A lysine, flanked by other positively charged side chains, projects from a helix of aq_532, an uncharacterized protein from Aquifex aeolicus. This protein is the target, and the binder is an antibody Fv of 230 residues. Nothing here is measured: structures and outcomes alike are computed predictions.

Target sequence: SDYLLRAESLFSQLKDANAKEETPYLYGKVKGYYEAIKLYAVEYKEDRIKTLFTLMSKNTKKAVRGAYTEREPLTELITFEPRVYFEEYCDGIMDECFYEKHYEKEKFIELVDYFSLKRRVEFLRNHEGKYCAPFDFGMAEALFNAVSLELMQEKPDEKVLIALREKLEPILVMAEEKLRYAMKKELPCYRNRLSEHIGYWKP

Starting design: VH: QVTLKESGPTLVKPTQTLTLTCTFSGFSLSTFGMGVAWIRQPPGKALEWLAHIYWDDEEDYYPALENRLTITKDTSKNQVVLTMTNMDPVDTATYYCARIEGYYDSTGPFDYWGQGTLVTVSS VL: EIVLTQSPDFQSVTPKEKVTITCRASQSIGTYIHWYQQKPDQYPKLLIKYASESISGVPSRFSGSGSGTDFTLTINSLEAEDAATYYCQQSYSWPYTFGQGTKVEIK

Folding the sequences together gives this model.
């Protein structure tokens, strides 16, 4: 559709700015949003496409500007915060009551293992993922944001959630492996050992 | 019915600060993807984009004027305000506010415009 | 910054004839070009977005084409009310810029 053609124009902007090399985290994030848009285009979900394209466009603008200014900020992390409620039931024979914890949209949360995804993305975000695995982390973060946005819908689409999860998992694993390696080898990207290194920001 | 209208002084002295208010209806800056821009047009000359602000508070300015411009919004009043410092006779122009359509592209087009207000900078 | 150069600066055209206005970008901008009509003493009105996408309420005689660096606005059969100045505007890269304008008059 028109959004895919516009997305190609955004990639042209990224190419002109050499964003893949200059702002790899934001480049990865733009790529992740593009992959999510392609999934929604197959499912004819125009409202989701519009939202994701806005995020893609904003991150493209920041990547292009960042390439020229040598700045690459962390951008949006979108998390779904499900309402929690407790269901009480009582044993009439023993006159005791018990509580069972439930989440809104519990079926969908379990389908993608959402809380695990959230912890893994937040770990990368808080522990130098942007520096040690920029492309993979950026792409994973965008796909995670797409999962969150789908879970926020009144009626989440199971097929889309599965497809997003399938794209997200290998990228997230790669980012985690790169970070783990960088921490073990104490690579320059790892801030706790080398964050005081002047000039670590892309020169 | 989307409408925008510019208000503010029509005569400003050199070095003074210009404050223009865009009041709009038919849409809200609380809506995902929406933005408002300021564009000016000197008499007999081409249009010049100055600044814009979006629903998520992201704002951008024309680089050569960025130290003179401030754009703010009041979503509850459906208003966007442009402040331009140190006015000079070369800044004499018609000032427009315009909506950036909710296609969620941060870069335009401008689909609805106000009628414009002529601001003359003269001693 | 991306410079948009329109051609011609001025056209005087007999009613019912075809008008062609070009806009050339100083670098490739994909399809991120938009066209506006501004009648004397009026605010600009959006005619075409993203090179060729139509706008509701704009007469079908207005059309746009192009990608990359060369773009064209076409008025298939000029009407009297089409006398105006036409501007192209790029939204590809900050800062966002307009062409210098093309004035179209009725002969």
């Amino acid at each position: 559709s028109d959004y895919l053609l516009r997305a190609e124009s955004l990639f042209s902007q990224l190419k002109d700015a050499n964003a893949k090399e200059e702002t790899p985290y934001l480049y990865g994030k733009v790529k992740g949003y593009y992959e999510a848009i392609k999934l929604y285009a197959v499912e004819y979900k125009e409202d989701r496409i519009k939202t994701l394209f806005t995020l893609m466009s904003k991150n493209t603008k920041k990547a292009v500007r960042g390439a020229y200014t040598e700045r690459e900020p962390l951008t949006e992390l979108i998390t779904f915060e499900p309402r929690v409620y407790f269901e009480e039931y009582c044993d009439g024979i023993m006159d005791e009551c018990f509580y069972e914890k439930h989440y809104e949209k519990e079926k969908f949360i379990e389908l993608v293992d959402y809380f695990s995804l959230k912890r893994r993305v937040e770990f990368l975000r808080n522990h130098e993922g942007k520096y040690c695995a920029p492309f993979d982390f950026g792409m994973a973060e965008a796909l995670f944001n797409a999962v969150s946005l789908e879970l926020m819908q009144e009626k989440p689409d199971e097929k889309v959630l599965i497809a997003l999860r399938e794209k997200l998992e290998p990228i997230l694993v790669m980012a985690e492996e790169k970070l783990r390696y960088a921490m073990k080898k104490e690579l320059p990207c790892y801030r706790n050992r080398l964050s005081e290194h002047i000039g670590y920001w892309k020169p | 019915q989307v409408t925008l209208k510019e208000s503010g002084p029509t005569l400003v002295k050199p070095t003074q600060t210009l404050t223009l208010t865009c009041t709009f209806s038919g849409f809200s800056l609380s809506t995902f993807g929406m933005g408002v821009a300021w564009i000016r047009q000197p008499p007999g000359k081409a249009l010049e984009w100055l600044a814009h602000i979006y629903w998520d508070d992201e704002e951008d300015y024309y680089p050569a004027l960025e130290n003179r411009l401030t754009i703010t919004k009041d979503t509850s009043k459906n208003q966007v305000v442009l402040t331009m410092t140190n006015m000079d006779p070369v800044d004499t122009a018609t000032y427009y506010c315009a909506r950036i359509e909710g296609y969620y592209d941060s870069t335009g087009p401008f689909d609805y415009w106000g009628q414009g207000t002529l601001v003359t900078v003269s001693s | 910054e991306i410079v948009l150069t329109q051609s011609p600066d001025f056209q005087s055209v007999t009613p019912k004839e075809k008008v062609t206005i070009t806009c050339r970008a100083s670098q490739s901008i994909g399809t991120y070009i938009h066209w506006y009509q501004q009648k004397p003493d009026q605010y600009p009105k959006l005619l075409i977005k993203y090179a060729s996408e139509s706008i509701s309420g704009v007469p079908s005689r207005f059309s746009g084409s192009g990608s990359g660096t060369d773009f064209t606005l076409t008025i298939n059969s000029l009407e009297a009310e089409d006398a105006a100045t036409y501007y192209c505007q790029q939204s590809y890269s900050w800062p966002y810029t307009f062409g210098q304008g093309t004035k179209v008059e009725i002969k």

Binder residues are marked VH or VL, and unmarked residues belong to the target. Numbering is sequential along each chain and follows no antibody scheme. Each variant is made from the working design, meaning the best so far, and is compared with it. The starting design has no reliable predicted position on the target.

## Variant 1: VH D60Y/Y103W

Benchmarked against the starting design, VH D60Y/Y103W ranks just as poorly for predicted binding. The mutations swap an acid in CDR-H2 for an aromatic ring and enlarge a ring in CDR-H3. Neither design docks convincingly, so there are no contacts to compare, and both mutations are dropped.

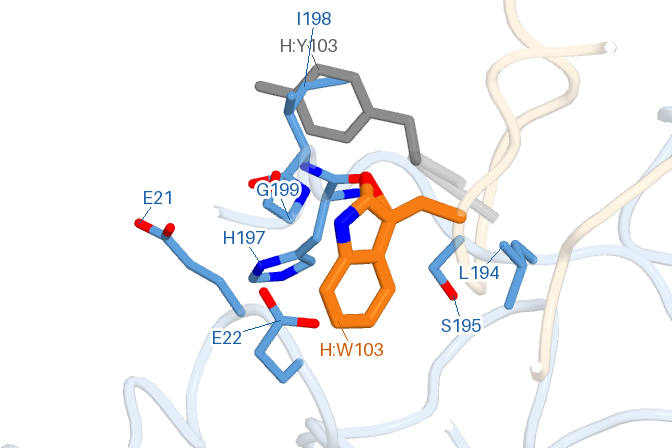
VH Y103W, with the old binder laid onto the new pose, shows the old side chain in gray, the new one in orange and target residues including E21, E22, L194 and H197 in blue. In every panel, a dashed line is a polar contact in that particular model; some don't hold up in repeat predictions, and the text doesn't count them.

## Variant 2: VH Y103I

Bearing VH Y103I, the binder is predicted to bind as poorly as before. A branched aliphatic side chain replaces the CDR-H3 tyrosine, but the Fv still finds no definite position. The starting sequence remains the working design.

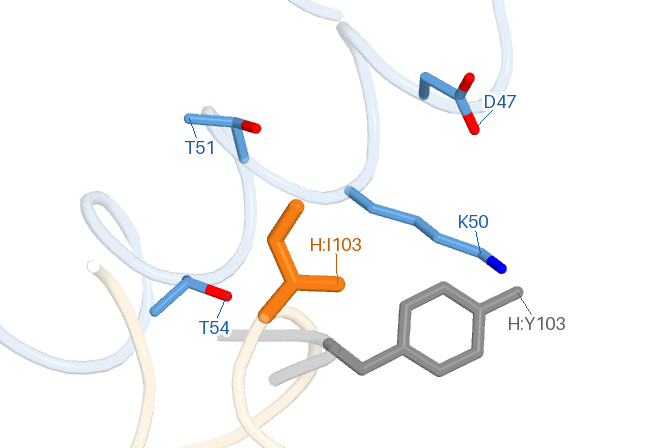
VH Y103I is shown near target D47, K50, T51 and T54, with the old binder laid onto the new pose.

## Variant 3: VH E58D/T107S

The predicted outcome of VH E58D/T107S is a far more stable complex. The Fv now docks in a defined way. VH D58, in CDR-H2, lies against K58 and K62 and forms salt bridges with K58 and R65, while VH S107, in CDR-H3, hydrogen-bonds to K61.

Each mutation removes one carbon and keeps the functional group. A carboxylate and a hydroxyl both suit this basic helix, and the smaller versions may simply fit better, though their contributions cannot be separated. Both enter the working design.

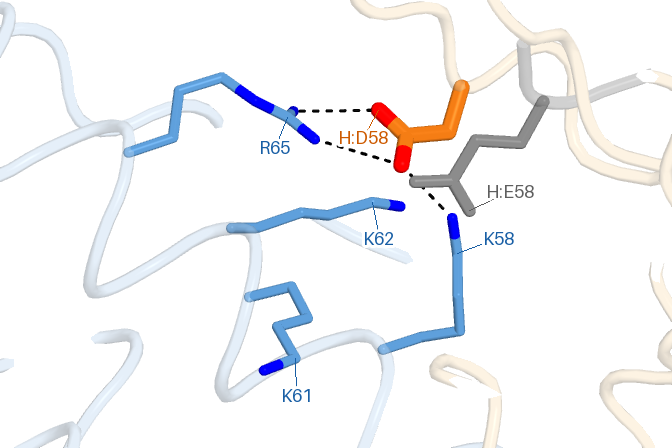
VH E58D is shown with target K58, K61, K62 and R65.

## Variant 4: VH S107Q

With VH S107Q, the modelled binder probably holds the target more loosely. The longer side chain hydrogen-bonds to Q13 instead of K61. That lysine picks up a hydrogen bond with VH H52 and salt bridges with VH D58 and VH D60, while VH Y104 loses its hydrogen bond to D2. These mixed changes do not clearly explain the result, and the working design keeps its serine.

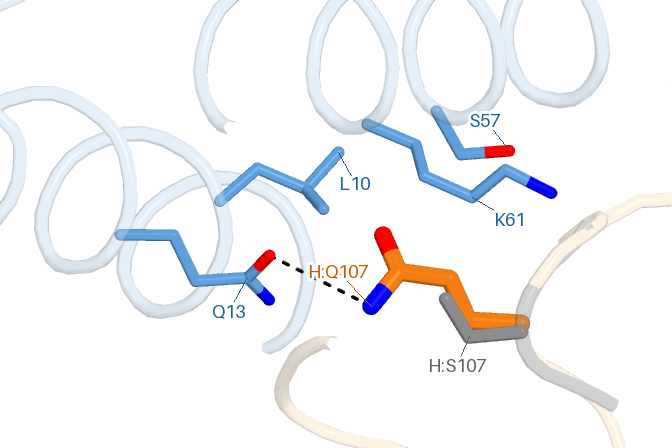
VH S107Q appears beside target L10, Q13, S57 and K61.

## Variant 5: VH W55P/Y104W

VH W55P/Y104W loses by a wide margin in predicted binding, and the docking becomes uncertain. In the working design, VH W55 rests against T54 and K58. VH Y104 lies among R6, K50 and F53, hydrogen-bonds to D2 and the Y3 backbone, and bonds to T54 through its own backbone.

Proline removes a broad aromatic surface and constrains the loop, while tryptophan is bulkier than tyrosine and lacks its hydroxyl. Either could be responsible, and neither is kept.

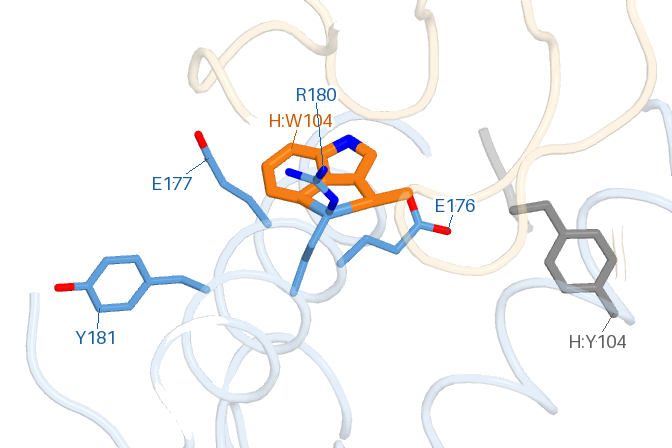
VH Y104W is shown near target E176, E177, R180 and Y181, with the old binder laid onto the new pose.

## Variant 6: VH D58E/Y103W

In the model, VH D58E/Y103W leaves the binder far worse at binding, with no dependable placement. The first mutation lengthens the acid that pairs with K58 and R65. The second replaces a tyrosine that contacts K50 and T51 and hydrogen-bonds to T51 and the D47 backbone. Together with variant 3, this is consistent with a preference for aspartate at VH 58, but the tryptophan could also be at fault. Both are discarded.

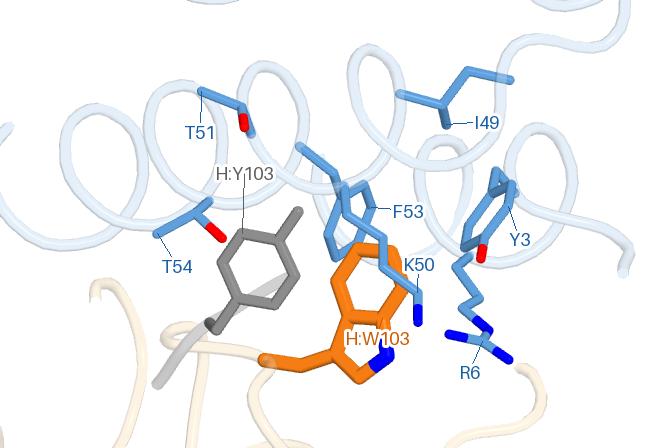
VH Y103W is drawn with target residues including Y3, R6, K50, T51 and F53.

## Variant 7: VH H52D/E66K

Against the working design, VH H52D/E66K ranks lower for predicted binding. Neither original residue has a lasting target contact. The new VH D52 only grazes K61, and VH K66, in the framework, makes no steady contact either.

VH D60 gains a salt bridge with K61, but CDR-H3 loses hydrogen bonds from VH Y103 to the D47 backbone, between the VH Y104 and T54 backbones, and from VH S107 to K61. The losses along that loop may outweigh the added charge pairing. The working design is unchanged.

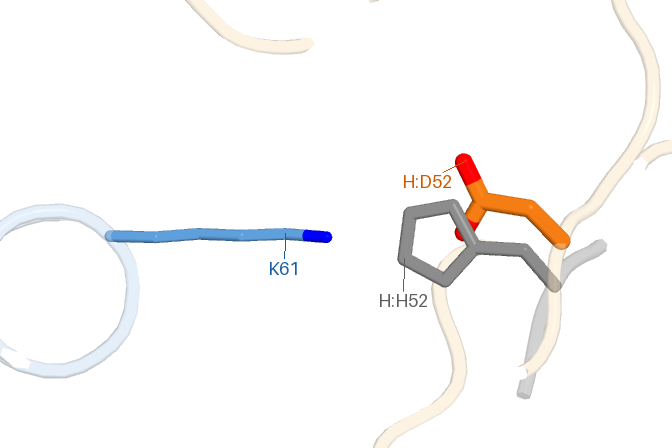
VH H52D is shown with target K61.

## Variant 8: VH M34V/H52D/E66K/S107M, VL T31N

Carrying VH M34V/H52D/E66K/S107M and VL T31N, the binder is expected to bind far more strongly. VH M107 trades the serine's hydrogen bond to K61 for packing against Q13 and K61. This time VH D52 forms a salt bridge with K61, which also gains a hydrogen bond with VH Y54. VH S106 settles against S57 and moves a hydrogen bond from the K58 backbone to that of T54.

VH 34 and VH 66 have no steady target contact before or after, and VL 31 still only brushes S9. The pair that fares worse in variant 7 thus belongs to a large gain here. Methionine may shelter the lysine's hydrocarbon stem and free its charged tip for other partners, but no mutation is isolated. All five are carried forward.

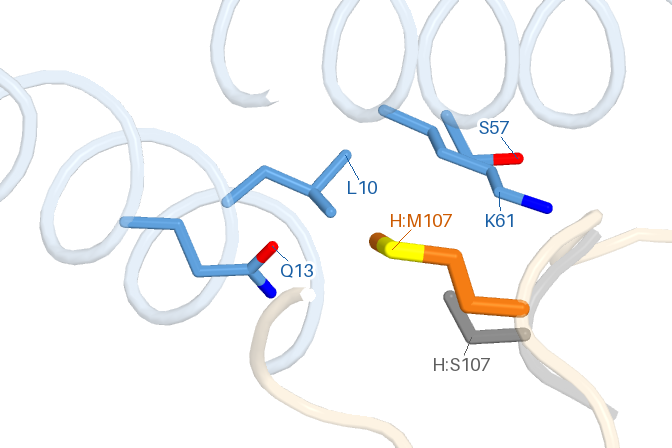
VH S107M appears with target L10, Q13, S57 and K61.

## Variant 9: VH F32Y/D60Y, VL Q27H

The computed outcome of VH F32Y/D60Y with VL Q27H is a greatly destabilized complex, with no trustworthy pose. Beforehand, VH F32 sits against T51, T54 and L55, VH D60 forms salt bridges with K61 and R65, and VL Q27 hydrogen-bonds to D16. Removing an acid from two basic partners is a plausible cause, although the added hydroxyl at VH 32 or the histidine at VL 27 may contribute. None is retained.

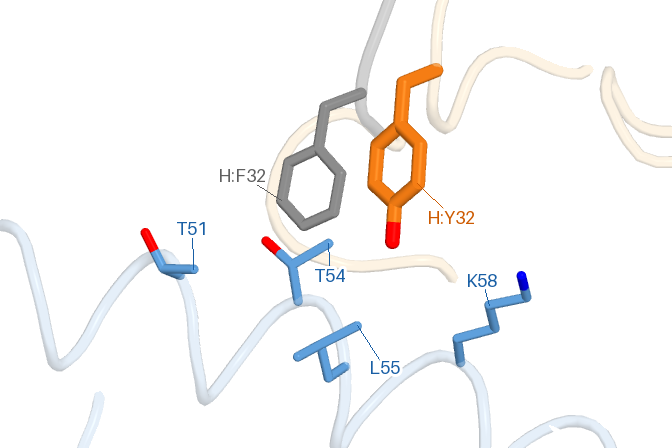
VH F32Y is shown with target T51, T54, L55 and K58.

## Variant 10: VH S106T

With VH S106T, the binder is predicted to bind much like the working design. Threonine keeps the serine's hydrogen bonds to S57 and its packing against K58, but bonds to the backbone of K58 instead of T54.

Elsewhere, gains such as a hydrogen bond from the VH E59 backbone to R65 seem to offset losses such as the bond from VH Y54 to K61. The extra methyl group is tolerated, but the mutation is not adopted.

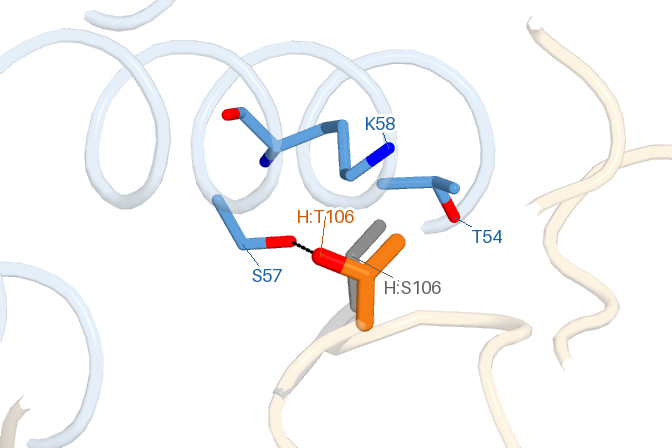
VH S106T is drawn beside target T54, S57 and K58.

## Variant 11: VH M107Q, VL S93Y

VH M107Q with VL S93Y counts as roughly neutral for predicted binding. Glutamine lies against K61, as methionine does, and hydrogen-bonds to Q13. In CDR-L3, VL S93 scarcely reaches V64 and Y68, whereas the tyrosine spreads over D16, A17 and V64.

VH P63 gains contact with Y68 and VH Y103 a hydrogen bond to D47, while the VL Y92 backbone loses its bond to Q13. The added contact brings no clear benefit, and the working design stands.

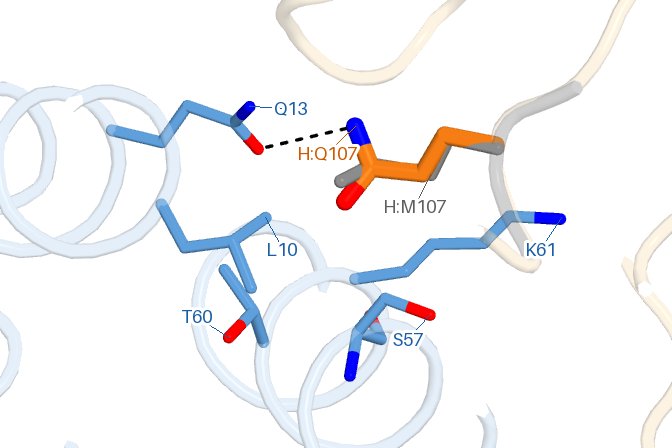
VH M107Q is shown with target L10, Q13, S57, T60 and K61.

## Variant 12: VH G102A, VL W94L

In the model, VH G102A with VL W94L appears to leave the binder slightly better at binding. VH 102 only skims T54 in either form, though alanine may stiffen the loop. At VL 94, tryptophan covers R65, Y68 and T69, whereas the smaller leucine leans on K61.

VL Y96 gains a hydrogen bond to K61 and VH D56 packs against K58, but the salt bridge from VH D52 to K61 disappears. The contacts offer no single explanation for the small gain. Both mutations join the working design.

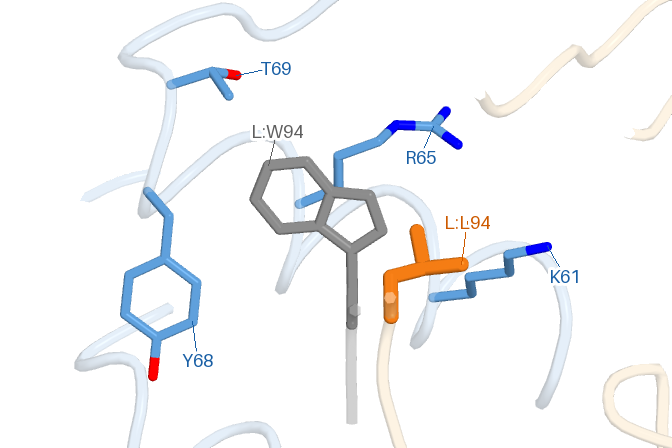
VL W94L appears with target K61, R65, Y68 and T69.

## Variant 13: VH D52Q/D60Y/Y104W, VL Y32V

Compared with the working design, VH D52Q/D60Y/Y104W with VL Y32V ranks far lower for predicted binding and no longer docks reliably. VH D52 has only marginal contact with K61, as does VL Y32 with S9 and L10. More is at stake in the salt bridges from VH D60 to K61 and R65, and in the network around VH Y104. Those two mutations are the likelier causes, though neither is tested alone. All four are dropped.

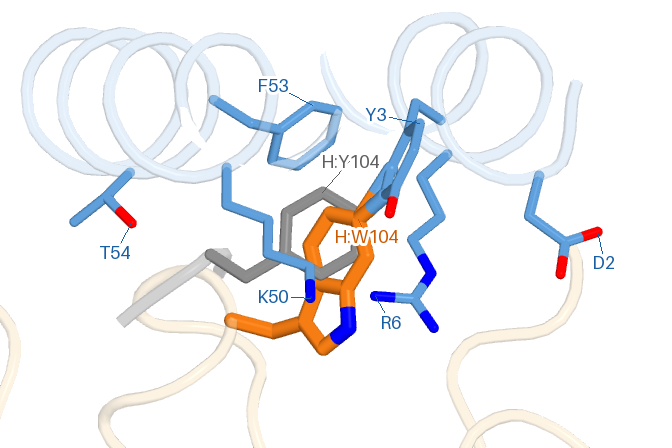
VH Y104W is shown among target D2, Y3, R6, K50, F53 and T54.

## Variant 14: VH Y104W/S106H, VL Y92Q

Bearing VH Y104W/S106H and VL Y92Q, the binder is predicted to bind far less strongly, although it still docks. VH W104 keeps contact with R6, K50 and F53 but loses the hydrogen bond to D2 and the backbone-to-backbone bond with T54. VH H106 still bonds to S57 and now reaches K61, while VL Q92 lies against Q13 as the tyrosine does.

In CDR-H2, VH Y54 loses its contacts with K58 and K61, and VH D56 no longer rests on K58. The bulkier CDR-H3 side chains may be displacing their neighbours. The variant is set aside.

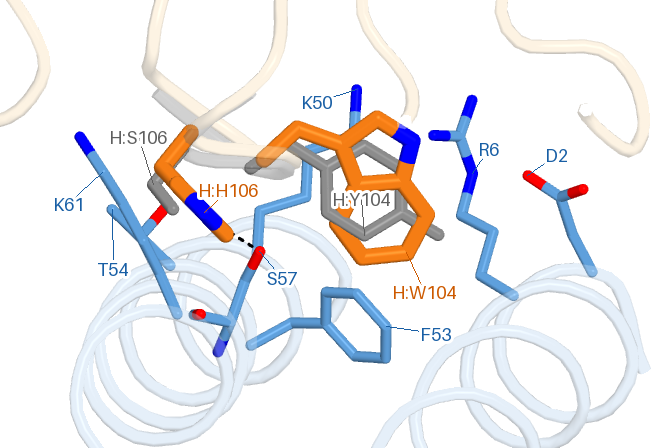
VH Y104W/S106H is drawn with target D2, R6, K50, F53, T54, S57 and K61.

## Variant 15: VH S106A/M107Q, VL I55T/S93Y/Y96W

VH S106A/M107Q with VL I55T/S93Y/Y96W is a winner for predicted binding. VH A106 gives up the serine's side-chain hydrogen bonds but keeps its backbone bond to S57 and its packing against S57 and K58. VH Q107 bonds to Q13 and lies along K61, where the methionine by now only brushes L10 and Q13.

VL Y93 replaces a serine with no steady contact, packing against Q13, D16 and V64 and hydrogen-bonding to the Q13 and A17 backbones. VL W96 exchanges a hydrogen bond to K61 for packing, and VL 55 has no lasting contact either way. VH D58 also gains a salt bridge with K61, and VL Y92 a hydrogen bond to D16.

Since VH M107Q and VL S93Y together are neutral in variant 11, the gain presumably depends on the other mutations or the changed background. All five are kept.

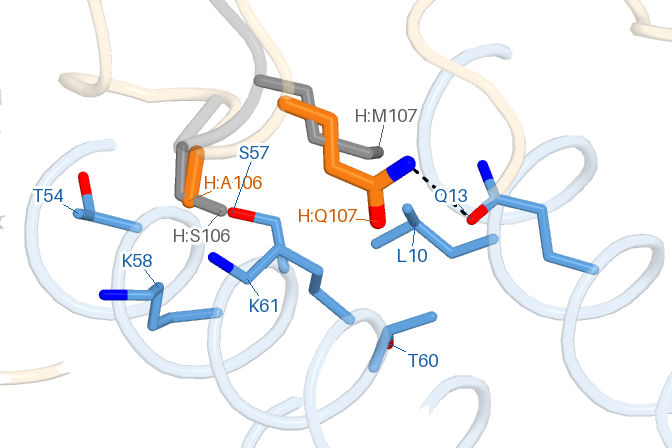
VH S106A/M107Q is shown with target residues including Q13, S57, K58 and K61.

## The final design

Variant 15 is the best overall, with a confidently modelled interface and far better predicted binding than the start. It carries VH M34V/H52D/E58D/E66K/G102A/S106A/T107Q and VL T31N/I55T/S93Y/W94L/Y96W.

Final sequence: VH: QVTLKESGPTLVKPTQTLTLTCTFSGFSLSTFGVGVAWIRQPPGKALEWLADIYWDDDEDYYPALKNRLTITKDTSKNQVVLTMTNMDPVDTATYYCARIEAYYDAQGPFDYWGQGTLVTVSS VL: EIVLTQSPDFQSVTPKEKVTITCRASQSIGNYIHWYQQKPDQYPKLLIKYASESTSGVPSRFSGSGSGTDFTLTINSLEAEDAATYYCQQSYYLPWTFGQGTKVEIK

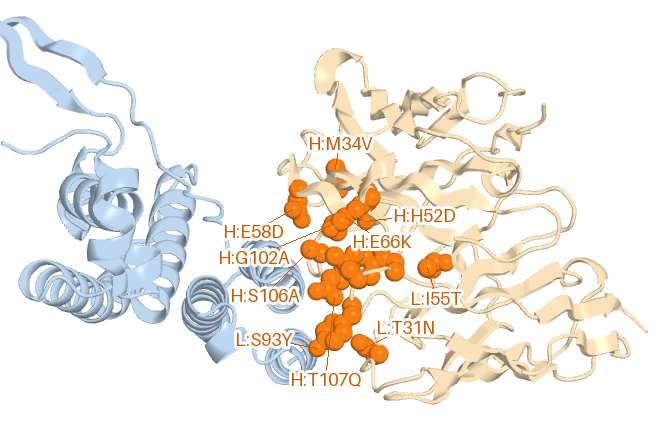
The whole final complex shows the target in pale blue, the binder in pale orange and the side chains that differ from the start as orange spheres.

## What the target wants

The predictions favor short acids facing the basic patch of K58, K61, K62 and R65, supplied by VH D56, VH D58 and VH D60. Aromatic rings pack along the same helix: VH F32 against T51, T54 and L55, VH Y54 and VH W55 against K58, and VL W96 against K61.

In CDR-H3, they favor tyrosine at VH 103 beside K50, tyrosine at VH 104 reaching from D2 to T54, and a small residue at VH 106 against S57. The choice at VH 107 depends on its surroundings, with serine, methionine and glutamine each appearing in an improved design. VL Y92 and VL Y93 extend the interface over Q13 and D16, and VL E53 pairs with R6.

The mutations to avoid are chiefly VH D60Y and VH Y104W, which recur in large predicted losses, with caution also due for VH W55P, VH D58E, VH Y103W and VH S106H. Each is tried only alongside other mutations, so its individual cost remains an inference.